A minibinder for 5-formyltetrahydrofolate cyclo-ligase

A loop phenylalanine stood out among the arginines, lysines and glycines of the binding site on 5-formyltetrahydrofolate cyclo-ligase from Dolosicoccus paucivorans, the target of a 64-residue minibinder. All structures and changes in binding described here were predicted by computation, and none was confirmed by measurement.

Target sequence: MTKQSIRQDTLNALDQMPQALRQVYEDNLLHQLLNKIQRESIKTIGFYYGFHPEIMTPHFFDTLWQEGVQIYLPRMQPKRQLTFHRYQDQDPLDVAFKDRVYQPYNEAKSIDPSQLDLLIVPGVAFKLDGHRIGHGGGYYDRLLEKSTMPTIALVFPQQVYKADAWNVQAHDCAVESLLIARKENEED

Starting binder sequence: MSEEVREMVEDLAEDLYETGGEDDEDTEDDFEAFAELFGDEVDGPEFRAMVEDAMEEIEEERNQ

In silico complex, binder last:
Amino acid sequence: MTKQSIRQDTLNALDQMPQALRQVYEDNLLHQLLNKIQRESIKTIGFYYGFHPEIMTPHFFDTLWQEGVQIYLPRMQPKRQLTFHRYQDQDPLDVAFKDRVYQPYNEAKSIDPSQLDLLIVPGVAFKLDGHRIGHGGGYYDRLLEKSTMPTIALVFPQQVYKADAWNVQAHDCAVESLLIARKENEED
Amino acid sequence: MSEEVREMVEDLAEDLYETGGEDDEDTEDDFEAFAELFGDEVDGPEFRAMVEDAMEEIEEERNQ
């Protein structure tokens, strides 16, 4: 199967997910993320601005801010680079590419990504070993190749694929671990 | 045409020129991603033609 067909099939499966189930999964992912933040004393997170049918990450931000977490969001730069900028409640976002991209302005306080306690990496399809299919363009592969901060992805079960579902190229970078949504929270 | 489109055309042209890239799955994935991202400003064939033109300019500059 091609990367494009996997991307299309996965996005379609996510779009067909009942809203009630999606809410359960997002609540569970937030619970898992909060546990990780507490166990590891995470204070700075590189996140992303996610839209339906993917995880709607803005739903997480109020809770993370209340827990004292600083959130940084990516901005697309020339040469397919990403810069990360502080995002606080009600900060303005640059809405670009006919509303397909919500990103911080360059003037927002930046951070060297290597200083993040955690980077949450977006993607459409994932293998359990951390390899992923994103939206194309290679922005996160370039970032991960030169970076050393801890990395995770937040995934719905429909985004998880078998090890042989697609070919991994030598330059593809895996995230270190996945948090996979479940229907029920586990006790500590 | 927006500055974002021009910058991406140049970025992709440089990458393709450096790799000699044709028939590469990553190359086609990049074209499809950016055609989708810019679809309201340029269509896929226009975007590809712009990248090909930019590659030709790079060739001319480096062979002077």

The binder's E4, L37 and F38 surrounded that phenylalanine, target F97, while binder F34 lay against target R80, G137 and Y139. Acidic residues on the binder's first two helices paired with the target's positive charges: E14 with K79, D15 with R80 and R142, D29 with R7, and D30 with R80. Each variant was built on the best sequence so far, called the working design.

Following E7M/F38L, the target was predicted to be bound better than by the starting design. In the first helix, E7 had lacked a steady partner, whereas M7 rested on target P78, a suitable surface for a nonpolar side chain. In the second helix, L38 kept the contact with target F97, which binder M8 now joined, although E14 lost its salt bridge. Neither mutation could be credited alone, and both entered the working design.

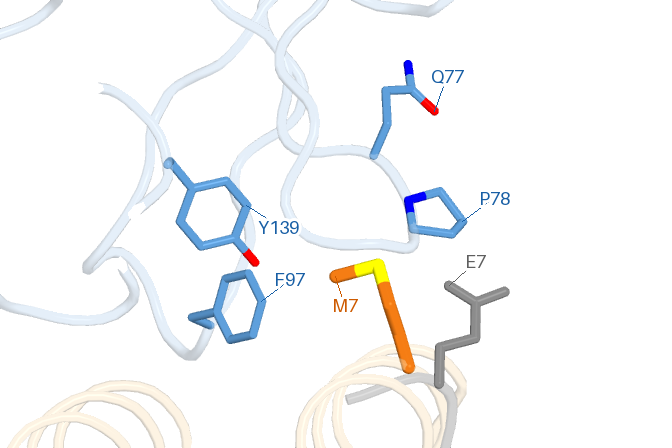
E7M near target Q77, P78, F97 and Y139, with the old side chain gray, the new one orange and target residues blue. Dashes in these pictures mark polar contacts in a single prediction; the text counts only contacts that most of the models share.

As a variant of the working design, L12V/A33T was a weaker predicted binder. Position 12 only grazed target R80 with either side chain. T33 lay against target G136 as alanine had, but binder D30 lost its hydrogen bond to the backbone of target G137. Branched threonine may have fitted poorly against this glycine-rich loop. The pair was discarded.

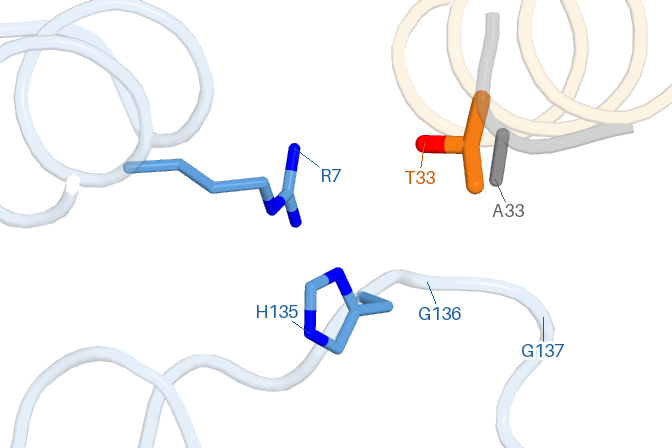
A33T beside target R7, H135, G136 and G137.

When D29R/E32H was made, computed binding went down. These second-helix positions gave up a salt bridge to target R7 and a hydrogen bond to target Q4, respectively, and neither replacement found a steady partner. Binder D26 also parted from target K3. An arginine facing this positive patch was probably repelled, and the working design stayed as it was.

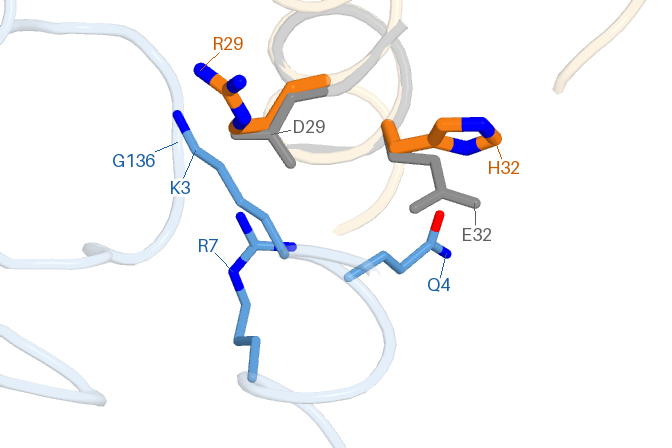
D29R/E32H with target K3, Q4, R7 and G136.

The sequence containing E25A/A33N bound the target more loosely in the model and was set aside. Alanine could not replace the hydrogen bond from binder E25 to the backbone of target K3. N33 touched target H135 as well as G136, but the backbone of binder E36 lost its bond to target R100. Either mutation could have been responsible.

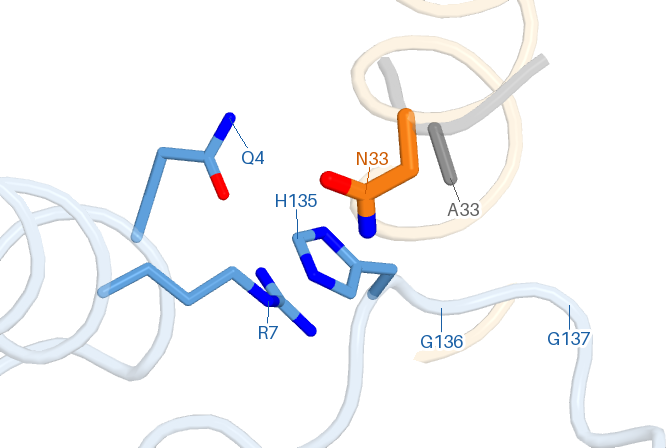
A33N among target Q4, R7, H135, G136 and G137.

Relative to the working design, D11T/A33E made the predicted interaction weaker. E33 gained a salt bridge to target R7 and a hydrogen bond to the backbone of target G137. T11 kept the bond to the backbone of target K79 but exchanged target P78 for R80, and binder D15 lost its bridge to target R142. The attractive new contacts apparently did not repay the losses, so neither mutation was kept.

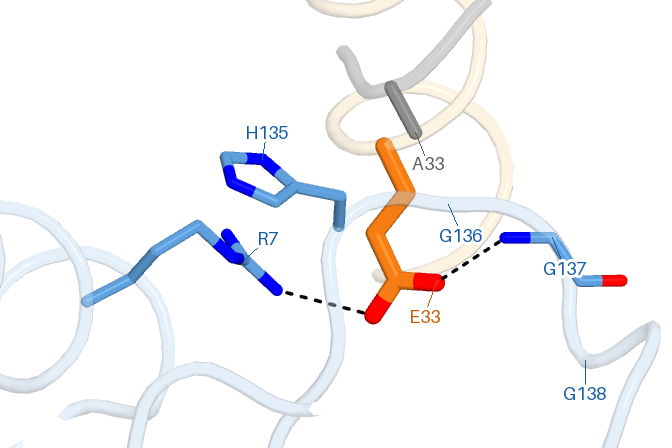
A33E with target R7 and H135 through G138.

Following M8L/V42P, the target was expected to be bound better than by the working design. L8 lay against target F97 as methionine had, and loop position 42 had no lasting target contact before or after. Nearby, binder E41 and the backbone of L38 both engaged target K98. Proline may have steadied the binder's loop, or leucine may have fitted more snugly. Both were carried forward.

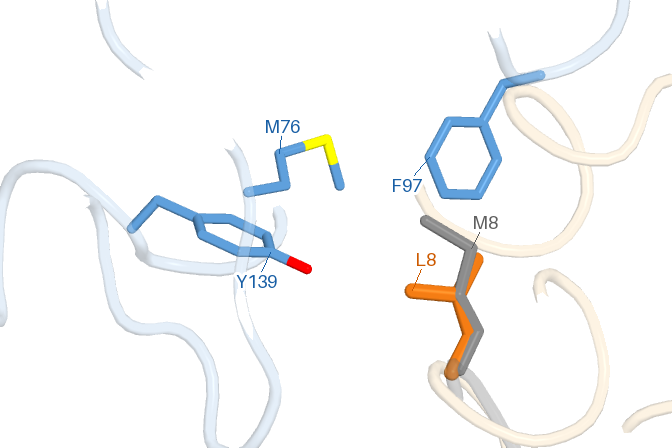
M8L beside target M76, F97 and Y139.

As a variant of this new working design, L37I/L38F was a far weaker predicted binder and was dropped. I37 still touched target F97, but met target R100 through a backbone hydrogen bond in place of packing. The restored F38 only brushed target F97 and K98, losing the backbone bond to the latter. Shape therefore seemed to matter here, since both replacements were still hydrophobic.

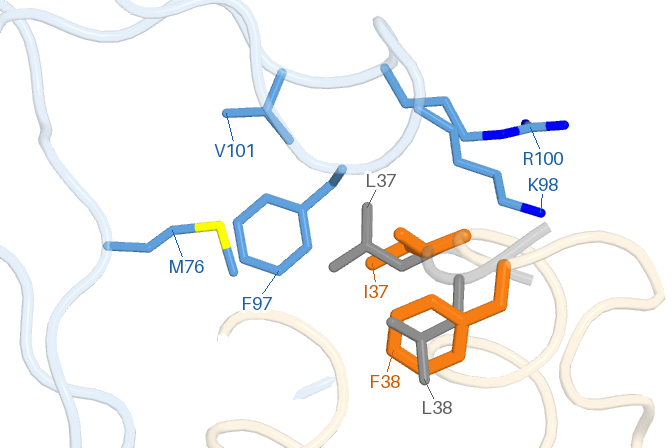
L37I/L38F with target F97, K98, R100 and V101.

With E36P/L38Y, modelled binding fell. P36 retained the backbone bond to target R100 and also leaned against it. Y38, however, lost target F97 and scarcely reached target K98, whose salt bridge with binder E41 disappeared. A ring again appeared to suit position 38 less well than leucine, though proline might also have strained the helix. Neither was retained.

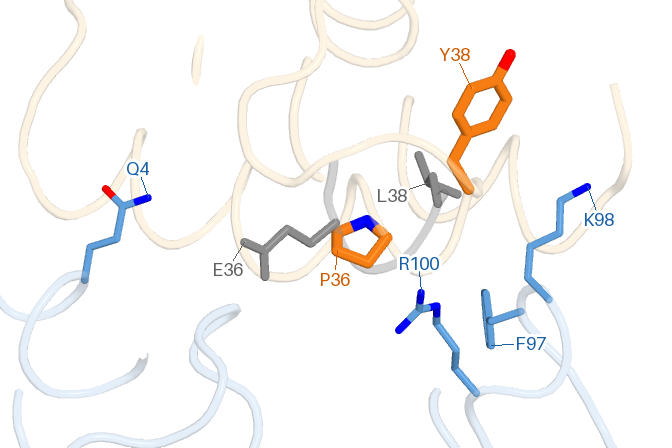
E36P/L38Y with target Q4, F97, K98 and R100.

The sequence containing F34S/L37F was predicted to bind far more loosely. Binder F34 had spanned target R80, G137 and Y139, and the small, polar serine held none of them. F37 touched target V101 in place of F97 and R100. The variant, which was rejected, had probably dismantled the hydrophobic center of the interface.

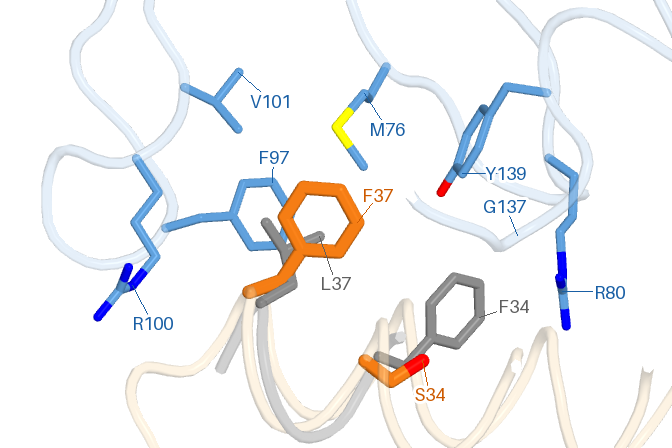
F34S/L37F among target R80, F97, R100, V101, G137 and Y139.

Relative to the working design, D11Y/L38N made the computed interaction far weaker and was not adopted. Binder D11 had nestled against target P78, K79 and R80, and L38 against target F97. The variant could not be placed on the target reliably, so there were no new contacts to explain the result.

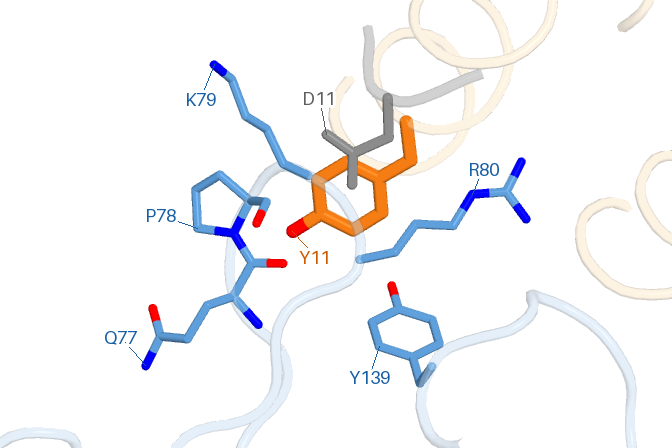
D11Y with target Q77 through R80 and Y139.

Following L12W/E25D, the target was predicted to be bound far worse. W12 reached target R80 and G136, while the shorter D25 lost the hydrogen bond that E25 had been making to target Q169. The whole binder shifted, breaking the salt bridges from its D29 and D30 to target R7 and R80. The bulky tryptophan may have wedged it out of position. The pair was discarded.

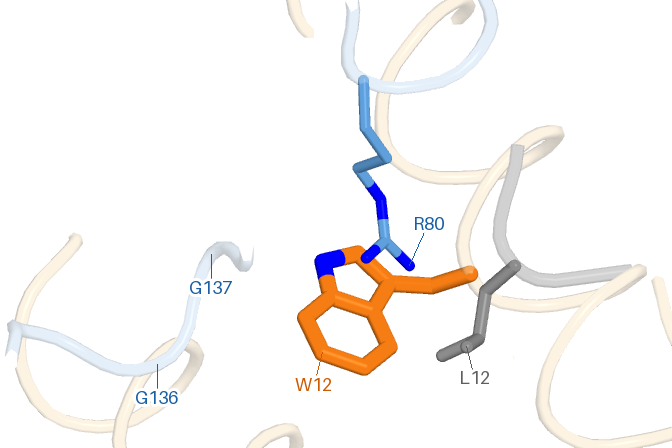
L12W beside target R80, G136 and G137.

As a variant of the working design, A33S/G44L was a stronger binder in the model. S33 stayed against target G136 and added a hydrogen bond to the backbone of target H135, while binder E14 regained its bridge to target K79. Position 44, in the third helix, had no steady target contact either way. Serine plausibly supplied a hydroxyl without the bulk of threonine, asparagine or glutamate, although L44 could have helped indirectly. Both joined the working design.

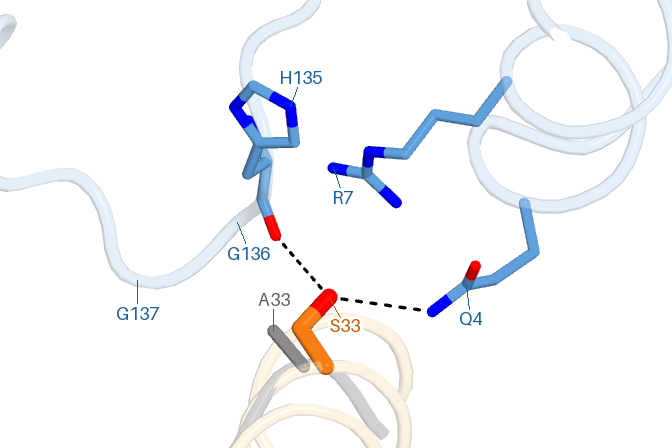
A33S among target Q4, R7, H135, G136 and G137.

When L12M/T19N was made, predicted binding stayed about level. Methionine, like leucine, only grazed target R80, and binder position 19 remained without a partner. A new contact between binder M7 and target M76 brought no evident benefit, and the working design was unchanged.

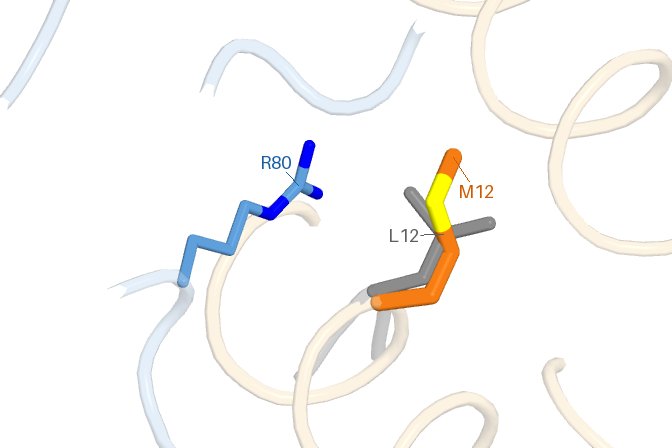
L12M beside target R80.

The sequence containing L12M/D24P bound with essentially unchanged tightness in the model. M12 again hardly reached target R80, and binder loop position 24 made no lasting contact as aspartate or proline. These peripheral mutations appeared tolerable, but were not carried forward.

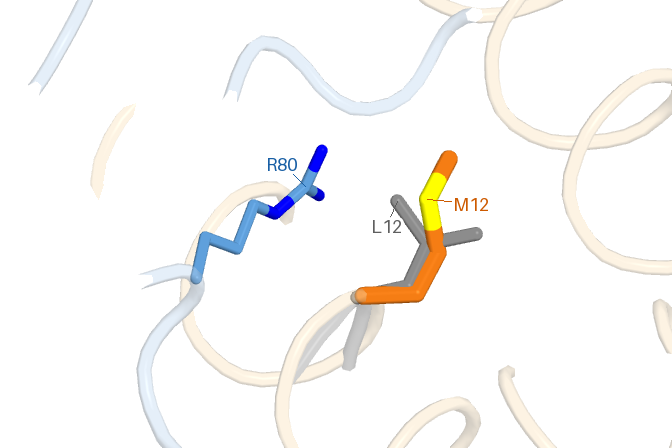
L12M and the target's R80.

Relative to the working design, D15L/E32D made the predicted interaction far weaker. L15 could lie against target R80 but could not replace the salt bridges to target R80 and R142. Binder D30 lost its own bridge to that R80, and F34 its packing there. Position 32 only skimmed target Q4 before and after, so the missing charge at position 15 was the likelier cause. The variant was rejected.

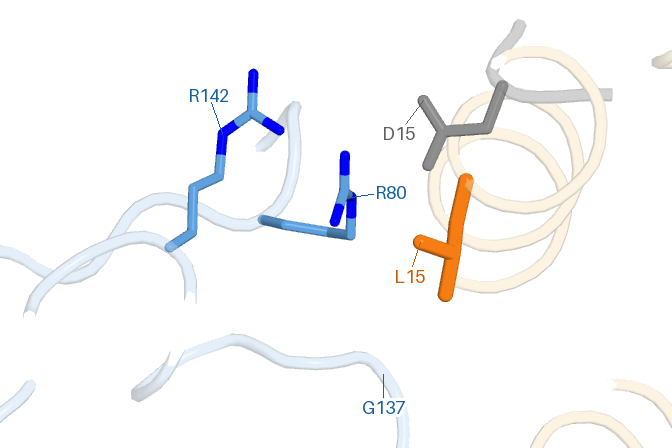
D15L with target R80, G137 and R142.

Following D11Q/L12Q, the target was expected to be bound worse. Q11 formed hydrogen bonds to target Y139 and the backbone of target R80, and Q12 also bonded to that arginine. In exchange, position 11 gave up target P78 and K79. The short aspartate's fit against these residues was perhaps worth more than bonds from flexible glutamines, and neither mutation was kept.

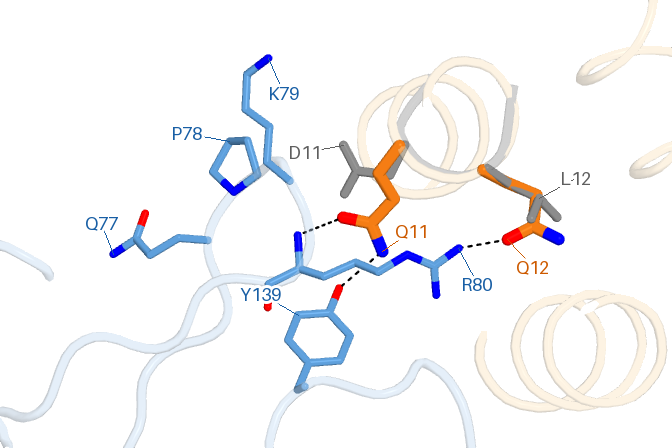
D11Q/L12Q with target Q77 through R80 and Y139.

The best design overall thus carried E7M/M8L/A33S/F38L/V42P/G44L. It was predicted to bind far better than the starting design, and its interface was modelled with confidence.

Final binder sequence: MSEEVRMLVEDLAEDLYETGGEDDEDTEDDFESFAELLGDEPDLPEFRAMVEDAMEEIEEERNQ

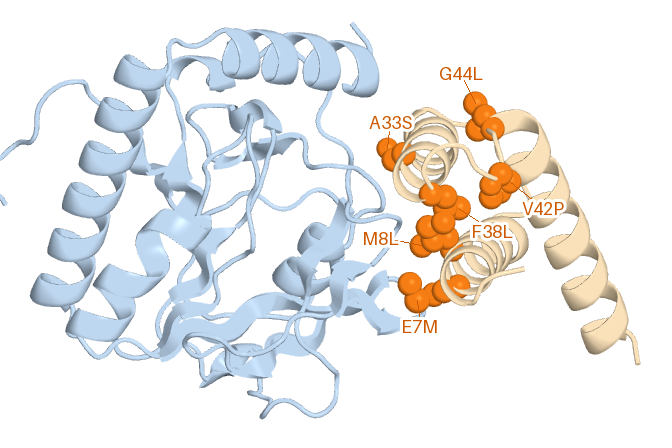
The final complex, with the target pale blue, the binder pale orange and side chains that differ from the start as orange spheres.

For this target, the predictions favored a hydrophobic center bordered by acidic side chains. Binder leucines at 8, 37 and 38 gathered around target F97, methionine at 7 covered target P78, and phenylalanine at 34 lay across target R80, G137 and Y139. Binder aspartates at 15, 29 and 30 matched the target's arginines, supported by glutamates at 14 and 41 facing its lysines. Short polar side chains suited the target's backbone, with aspartate at binder position 11 meeting target K79 and serine at 33 meeting target H135.

The predictions disfavored variants that removed or reversed the charge at binder positions 15 or 29, shrank 34, or replaced D11, L37 or L38. They also went against tryptophan at 12 and the side chains larger than serine tried at 33. Because the mutations came in pairs, these preferences remained inferences, but added contacts repeatedly failed to improve predicted binding when they came at the cost of established salt bridges or backbone bonds.